The target is a peptidylprolyl isomerase from Bacteroidota, or possibly one domain of it: MKKTINTLVLIILISFSSKAQNNYQIKRATTFSEYATNQLELTKADKKFLYDTYLAKFVAQREKIHGKDLSDEEKKQVYKASKNELIKTLNTRFSNEKSRAIMAAVKEIRDK

The starting binder is a 112-residue nanobody: EVQLVESGGGLVQAGGSLRLSCVASGITISDSALAWYRQPPGNERDWVATINDYDTLYADSVKGRFTVSRDNAKNTLYLQMNSLEPEDTATYYCWDFSSGIWGQGTLVTVSS

Here is the predicted structure of the unmutated complex.
């Protein structure tokens, strides 16, 4: 399954000429994956999956919004679609209950 | 409990080099995501660099001059600082993503 290994992360790494644009996304993905893994005692493989998943989410959101002339409603739809894709992606590896726990841990550190 | 202890700060002339150390206990450096931050006198703490299992990132202001590395045998994170400028004057801190623990800091003063 090619997508599970980092197709979007590879695209991001190849785009290192715009690395300053992705530093924020990488820092956020690091924060979320490290915190959720520590709080839920996930495996190292789970941590990598979370890192790749959140990084791809944040980069895709930025690519769809940054430098585009989007209305507020169009931006809202991008964020909504991004959240829906996150839930689906997490459920490919975790039970829905575990995916919700992961999202709750991420929300906890995001709101601090 | 996680502890991080920075050292290696001091007075250095512009153009010079300095290596900072962050010795960790309570975590394993090789398995940890860590960051360097700095706080210039009278200013807020600024991000300098991040290292995780997959990437090493630098702030634009230090890119090409600063290098982060790990010594797993000594459980130590390093910041090699080259081509130092007076604007690099700050207290430098290491930070652990998973625990949220800061070190106590080490002062670097760069004279012109």
């Amino acid at each position: 399954m090619k997508k599970t290994i980092n197709t979007l992360v590879l695209i991001i790494l190849i785009s290192f000429s715009s690395k300053a644009q992705n530093n924020y996304q990488i820092k956020r993905a690091t924060t979320f994956s490290e915190y959720a893994t520590n709080q839920l005692e996930l495996t190292k493989a789970d941590k990598k999956f979370l890192y790749d998943t959140y990084l791809a989410k944040f980069v895709a959101q930025r690519e769809k919004i940054h430098g585009k002339d989007l209305s507020d409603e169009e931006k809202k739809q991008v964020y909504k679609a991004s959240k829906n894709e996150l839930i689906k992606t997490l459920n490919t590896r975790f039970s829905n209950e575990k995916s919700r726990a992961i999202m709750a841990a991420v929300k906890e550190i995001r709101d601090k | 409990e996680v502890q991080l202890v920075e050292s290696g700060g001091g007075l250095v002339q512009a153009g010079g080099s300095l290596r900072l150390s962050c010795v960790a206990s309570g975590i394993t450096i090789s398995d940890s995501a860590l960051a360097w931050y700095r706080q210039p006198p009278g200013n807020e703490r600024d991000w300098v660099a991040t290292i995780n299992d997959y990437d090493t990132l630098y702030a634009d202001s230090v890119k090409g001059r600063f290098t982060v590395s790990r010594d797993n045998a000594k459980n130590t994170l390093y910041l090699q600082m080259n081509s130092l400028e007076p604007e690099d004057t700050a207290t430098y801190y290491c930070w652990d993503f998973s625990s949220g623990i800061w070190g106590q800091g080490t002062l670097v003063t760069v004279s012109s």

The site is helical, running from the target's Lys19 to Leu55, and mixes lysines and Glu34 with threonines, asparagines, Ile26 and Tyr51. The nanobody meets it with all three CDR loops and framework Trp47. Numbering is sequential along each chain, not by an antibody scheme. Every structure and outcome here is a computed estimate, and nothing has been measured. Each mutant is made from, and compared with, the best design so far, called the incumbent.

## Mutant 1

Three CDR2 substitutions come together: threonine 50 to tyrosine, asparagine 52 to histidine and tyrosine 54 to glutamine. Thr50 grazes target Lys27, Asn52 hydrogen-bonds to target Thr30, and Tyr54 rests against target Lys48 and Tyr51. The combination makes predicted binding much weaker. No reliable pose emerges, and no single substitution can be blamed.

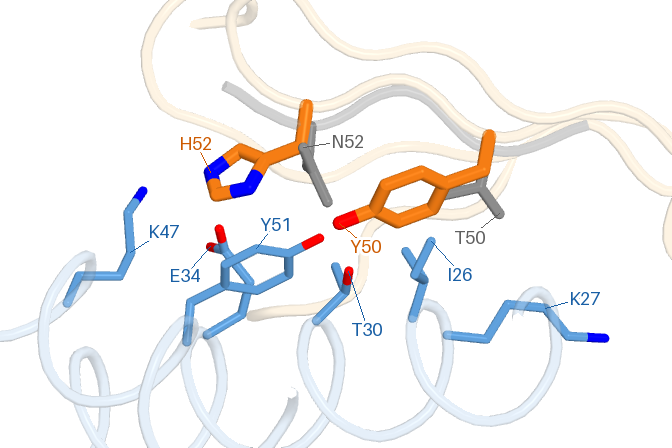
Histidine 52 and tyrosine 50 (orange; old side chains gray) are laid onto the earlier pose near target Lys27 and Thr30 (blue). Each close-up shows one of several predicted models, with close polar atoms joined by dashes; some don't hold up in repeat predictions, and the text doesn't count them.

## Mutant 2

The binder is altered by aspartate 55 to glutamate, where Asp55 hydrogen-bonds to target Tyr51. Its predicted grip is tightened, and this mutant becomes the incumbent.

Glu55 keeps the bond. Binder Tyr54 gains a hydrogen bond to the backbone of target Lys48, and binder Phe97 reaches target Lys27. Against that, binder Tyr58 loses its backbone bond to target Asn23, and binder Asp53 nears the like-charged target Glu34. The extra methylene may let the loop settle better while still holding Tyr51.

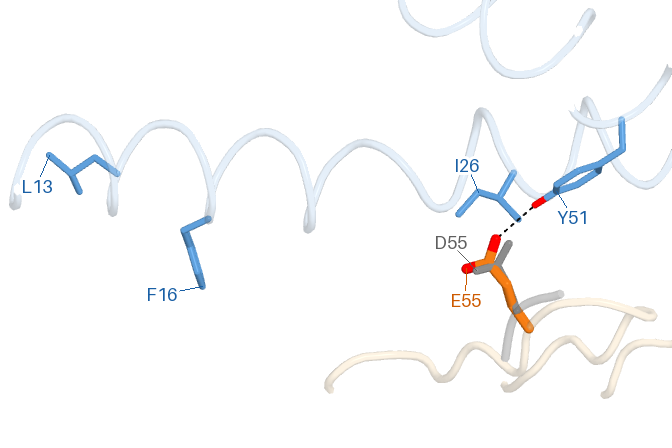
Aspartate 55 to glutamate is shown with target Ile26 and Tyr51.

## Mutant 3

Tryptophan 95 to threonine shrinks a CDR3 residue that only brushes target Thr31. The binder ends up binding much worse in the model. Thr95 makes no lasting target contact, and binder Phe97 loses target Lys27. The indole may be bracing CDR3, a job its slight contact would not reveal.

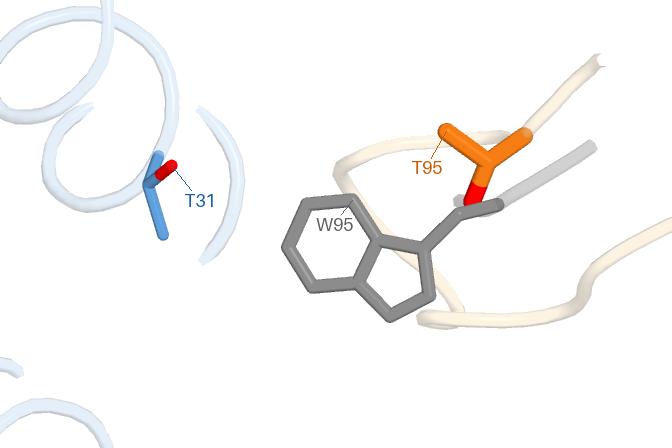
Tryptophan 95 to threonine is shown with target Thr31.

## Mutant 4

This mutant has alanine 33 to histidine, leucine 57 to methionine and phenylalanine 97 to glutamine. Ala33 lies against target Glu34, Leu57 against target Ile26, and Phe97 across target Lys27, Thr30, Thr31 and Glu34. For predicted binding, the set is strongly detrimental. The model cannot place the binder confidently. Losing the broad aromatic face is one possible cause among three.

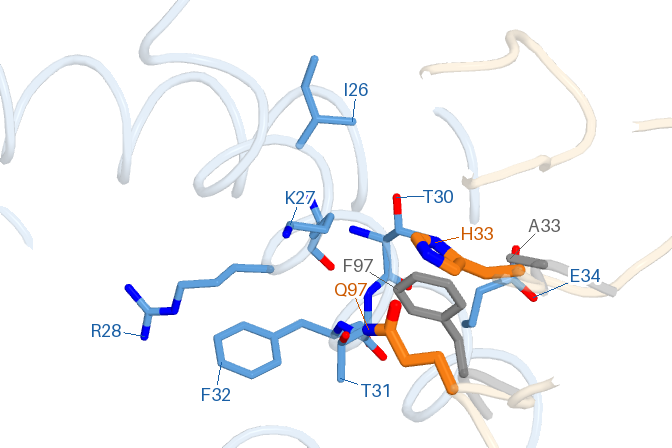
Glutamine 97 and histidine 33 are laid onto the earlier pose near target Thr30, Thr31 and Glu34.

## Mutant 5

Here the substitutions are serine 32 to lysine, threonine 50 to aspartate and serine 98 to isoleucine. Ser32 skims target Glu34, Ser98 packs against it, and Thr50 grazes target Lys27. Given these, the binder is expected to bind far worse. No dependable pose results, although both new charges would seem to complement their target neighbors.

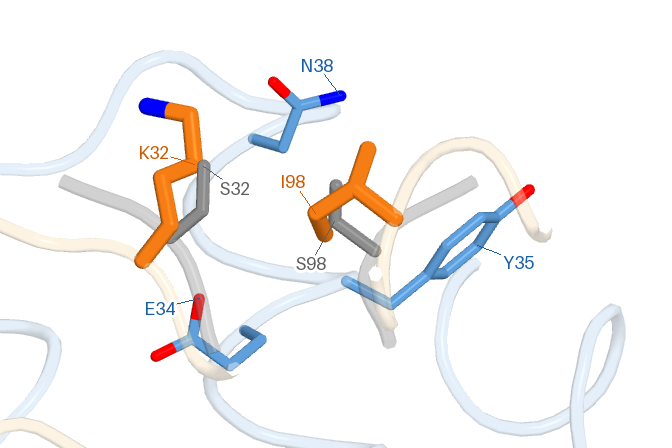
Serine 98 to isoleucine and serine 32 to lysine are shown with target Glu34, Tyr35 and Asn38.

## Mutant 6

Glutamate 55 to asparagine replaces the hydrogen-bond partner of target Tyr51. Scoring suggests poorer binding. Asn55 still makes the bond, so the contacts do not explain the loss. Since aspartate also trails glutamate, reach may matter, perhaps along with charge.

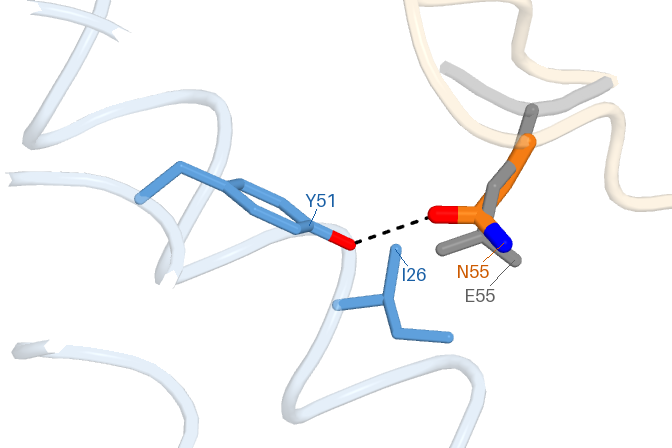
Glutamate 55 to asparagine is shown with target Ile26 and Tyr51.

## Mutant 7

Leucine 57 to tyrosine changes a CDR2 side chain nestled against target Ile26. It makes predicted binding much weaker, leaving no trustworthy pose. A long, rigid phenol may not fit where a compact aliphatic group does.

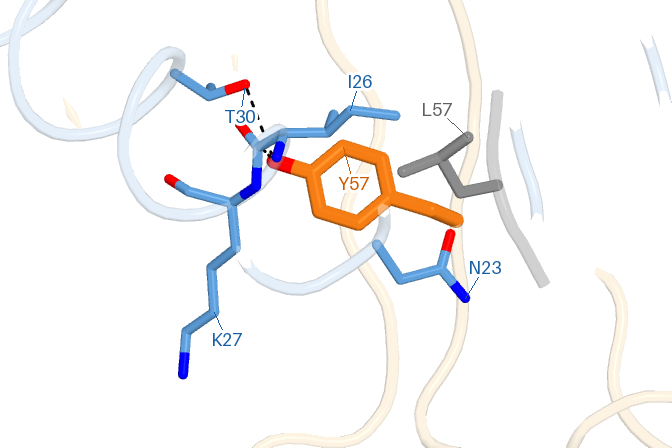
Leucine 57 to tyrosine is shown with target Asn23, Ile26, Lys27 and Thr30.

## Mutant 8

The binder is altered by threonine 50 to asparagine, at the faint contact with target Lys27. Its modelled grip is greatly loosened, and no clear pose is found. So small a contact hardly explains this; the beta-branched threonine may instead support the strand leading into CDR2.

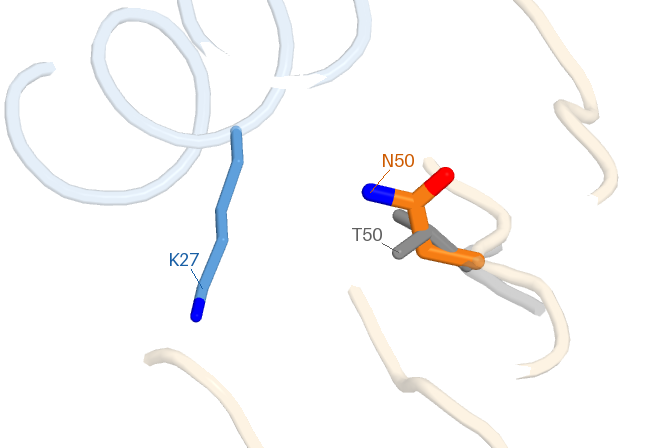
Threonine 50 to asparagine is shown with target Lys27.

## Mutant 9

This mutant combines aspartate 53 to glutamate, tyrosine 54 to tryptophan and phenylalanine 97 to tyrosine. Asp53 forms a salt bridge with target Lys47 while close to target Glu34. Tyr54 packs against target Lys48 and Tyr51 and bonds to the Lys48 backbone. Phe97 covers target Lys27, Thr30, Thr31 and Glu34. The binder ends up with better predicted binding and becomes the incumbent.

Glu53 keeps both charge interactions. Trp54 gives up the hydrogen bond but extends its packing to target Lys47, while Tyr97 keeps all but target Lys27. Binder Asp31 now packs against target Lys44, and binder Trp47 loses target Asn23. A wider ring over the lysines' hydrocarbon stems is a plausible gain, but the three substitutions share the credit.

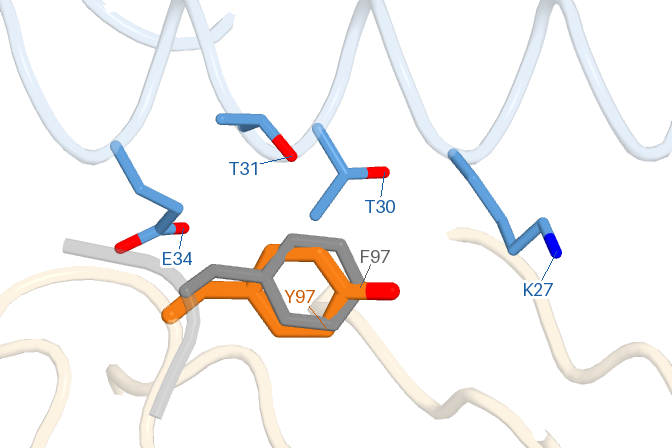
Phenylalanine 97 to tyrosine is shown with target Lys27, Thr30, Thr31 and Glu34.

## Mutant 10

The substitutions are serine 32 to threonine, glutamate 53 to histidine and tyrosine 58 to isoleucine. Glu53 pairs with target Lys47, while Ser32 and Tyr58 lightly touch target Glu34 and Asn23, respectively. Together they are computed to be highly detrimental, with no convincing pose. Removing the salt bridge may contribute, though it is not tested alone.

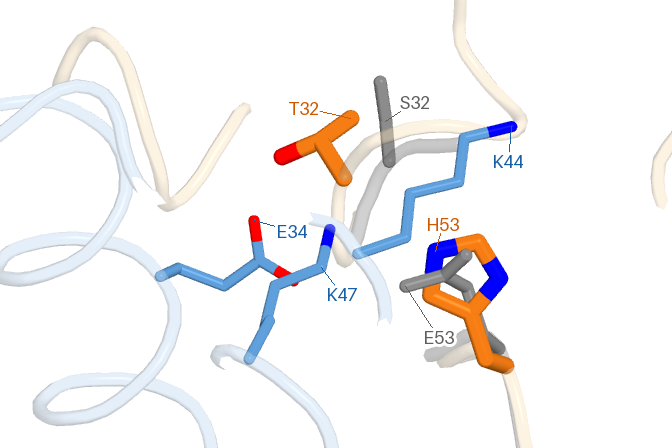
Histidine 53 and threonine 32 are laid onto the earlier pose near target Glu34, Lys44 and Lys47.

## Mutant 11

Asparagine 52 to leucine changes the residue that hydrogen-bonds to target Thr30. Given this substitution, the binder is predicted to bind far worse, and its placement becomes uncertain. Leucine is similar in size but cannot make that bond, which suggests the polar amide matters.

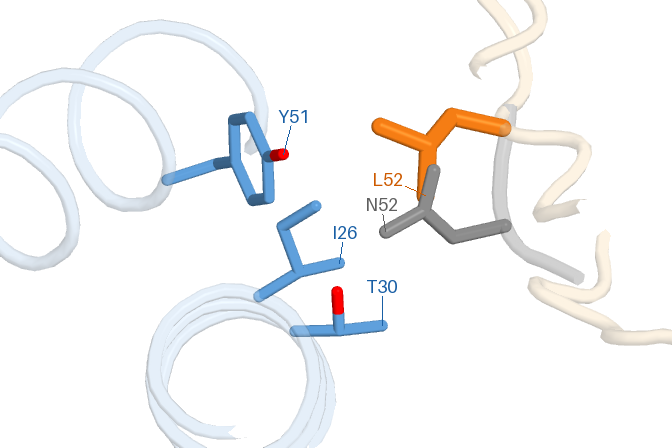
Asparagine 52 to leucine is shown with target Ile26, Thr30 and Tyr51.

## Mutant 12

Tyrosine 58 to phenylalanine removes a hydroxyl from a residue just touching target Asn23. Scoring suggests essentially unchanged binding, and the incumbent stays. Phe58 keeps the light touch, and binder Trp47 regains target Asn23. The hydroxyl appears dispensable.

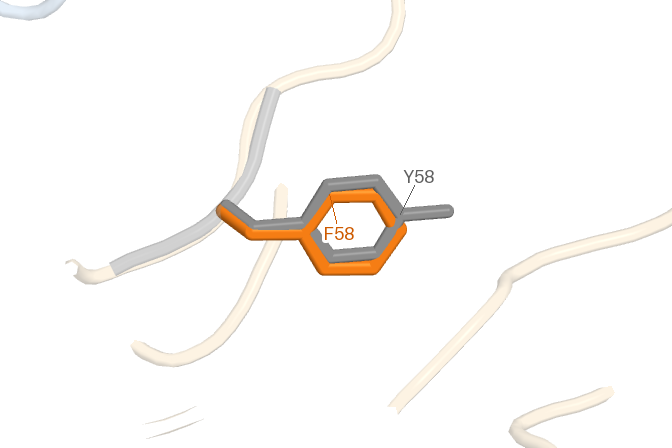
Tyrosine 58 to phenylalanine is shown with the old binder laid onto the new pose and no target residue near enough to draw.

## Mutant 13

This mutant carries glutamate 53 to lysine, glutamate 55 to isoleucine and serine 98 to threonine. The old residues engage target Lys47, Tyr51 and Glu34, respectively. The trio makes predicted binding much weaker, and no credible pose remains. Lys53 could repel target Lys47, and Ile55 cannot hydrogen-bond through its side chain; either might hurt.

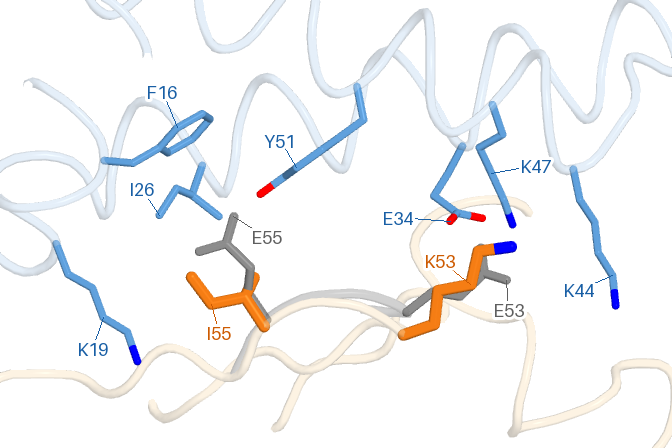
Isoleucine 55 and lysine 53 are laid onto the earlier pose near target Glu34, Lys47 and Tyr51.

## Mutant 14

The binder is altered by asparagine 52 to proline, again at the bond to target Thr30. Its predicted grip is sharply loosened, without a settled pose. Like leucine, proline lacks the side-chain amide, and it may also distort CDR2.

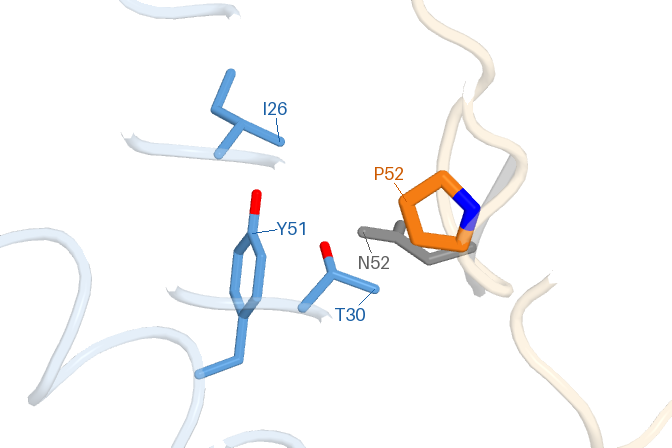
Asparagine 52 to proline is shown with target Ile26, Thr30 and Tyr51.

## Mutant 15

Here come alanine 33 to valine, glutamate 55 to tryptophan and serine 98 to tyrosine. Ala33 and Ser98 flank target Glu34, and Glu55 bonds to target Tyr51. The binder ends up binding far worse in the prediction.

It docks differently. Val33 meets target Asp52, Trp55 bonds to target Thr53, and Tyr98 bonds to target Asn22, Lys48 and Asp52. The added bulk may not fit the original pose, and the new contacts evidently do not compensate.

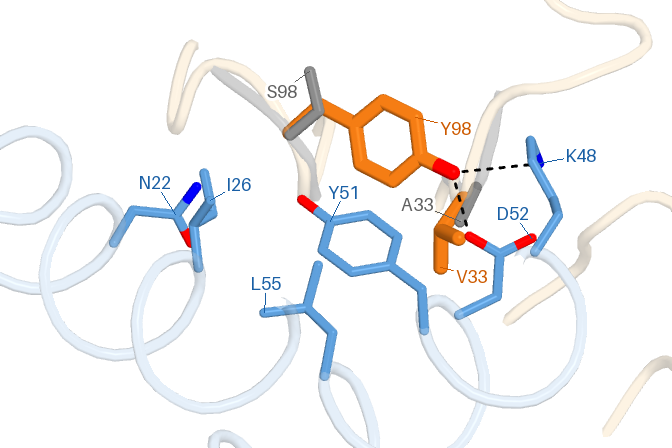
Serine 98 to tyrosine and alanine 33 to valine are shown near target Lys48, Tyr51 and Asp52, with the old binder laid onto the new pose.

## Mutant 16

The substitutions are glutamate 55 to asparagine, leucine 57 to phenylalanine and tyrosine 97 to phenylalanine. Glu55 holds target Tyr51, Leu57 contacts target Asn23 and Ile26, and Tyr97 covers target Thr30, Thr31 and Glu34. For modelled binding, they are strongly detrimental. Those contacts survive except Asn23, which hardly accounts for the drop. Asn55 and a ring at 57 each fared poorly earlier, so both may contribute.

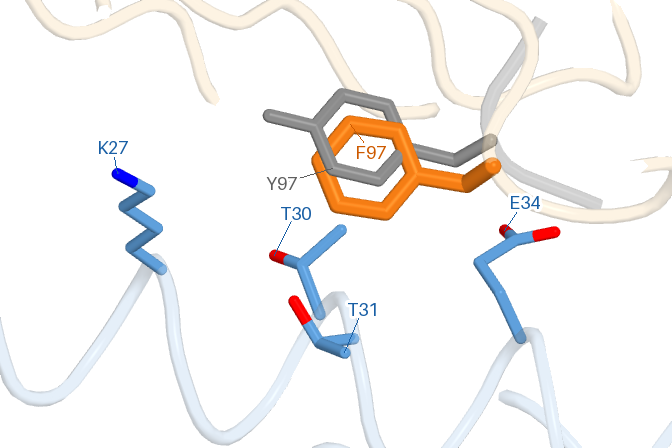
Tyrosine 97 to phenylalanine is shown with target Lys27, Thr30, Thr31 and Glu34.

## Mutant 17

Glutamate 55 to isoleucine now appears alone, replacing the partner of target Tyr51. Given it, the binder is expected to bind far worse. No reliable pose is found, probably because the hydrogen bond is gone. This substitution could by itself account for mutant 13.

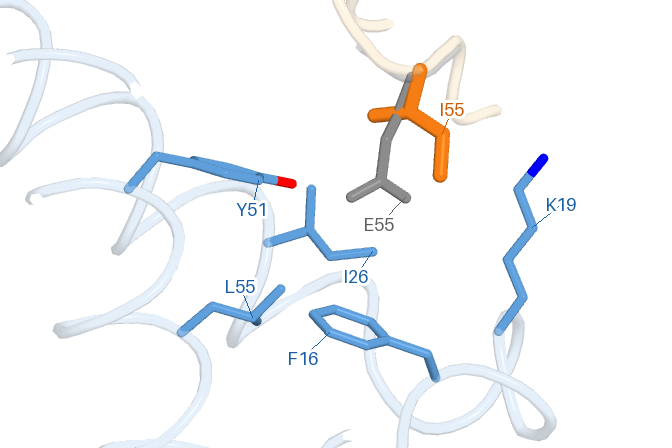
Isoleucine 55 is laid onto the earlier pose near target Ile26, Tyr51 and Leu55.

## The final design

The best design overall is mutant 9: EVQLVESGGGLVQAGGSLRLSCVASGITISDSALAWYRQPPGNERDWVATINEWETLYADSVKGRFTVSRDNAKNTLYLQMNSLEPEDTATYYCWDYSSGIWGQGTLVTVSS

It carries Glu53, Trp54, Glu55 and Tyr97. It is predicted to bind far better than the start, with moderate confidence in the interface.

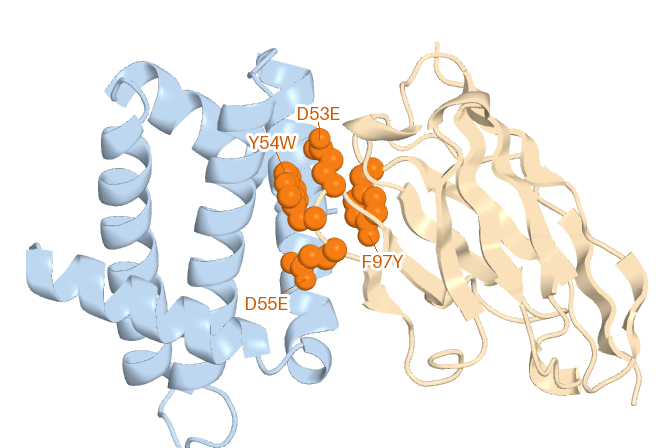
The final complex shows the target in pale blue, the binder in pale orange and the substituted side chains as orange spheres.

## What this target wants

The predictions favor a polar anchor in CDR2: asparagine at 52 for target Thr30 and glutamate at 55 for target Tyr51. The best model also sets acids at 31 and 53 against target Lys44 and Lys47, a large aromatic at 54 over target Lys47, Lys48 and Tyr51, and an aromatic at 97 across target Thr30, Thr31 and Glu34, though none of these is tested alone.

They favor keeping Leu57 against target Ile26, and keeping Thr50 and Trp95 despite their slight contacts, while position 58 tolerates phenylalanine. They disfavor nonpolar residues at 52 and 55, shorter side chains at 55 and rings at 57. Enlarging 32, 33 or 98 also looks risky, although that evidence comes only from combined substitutions.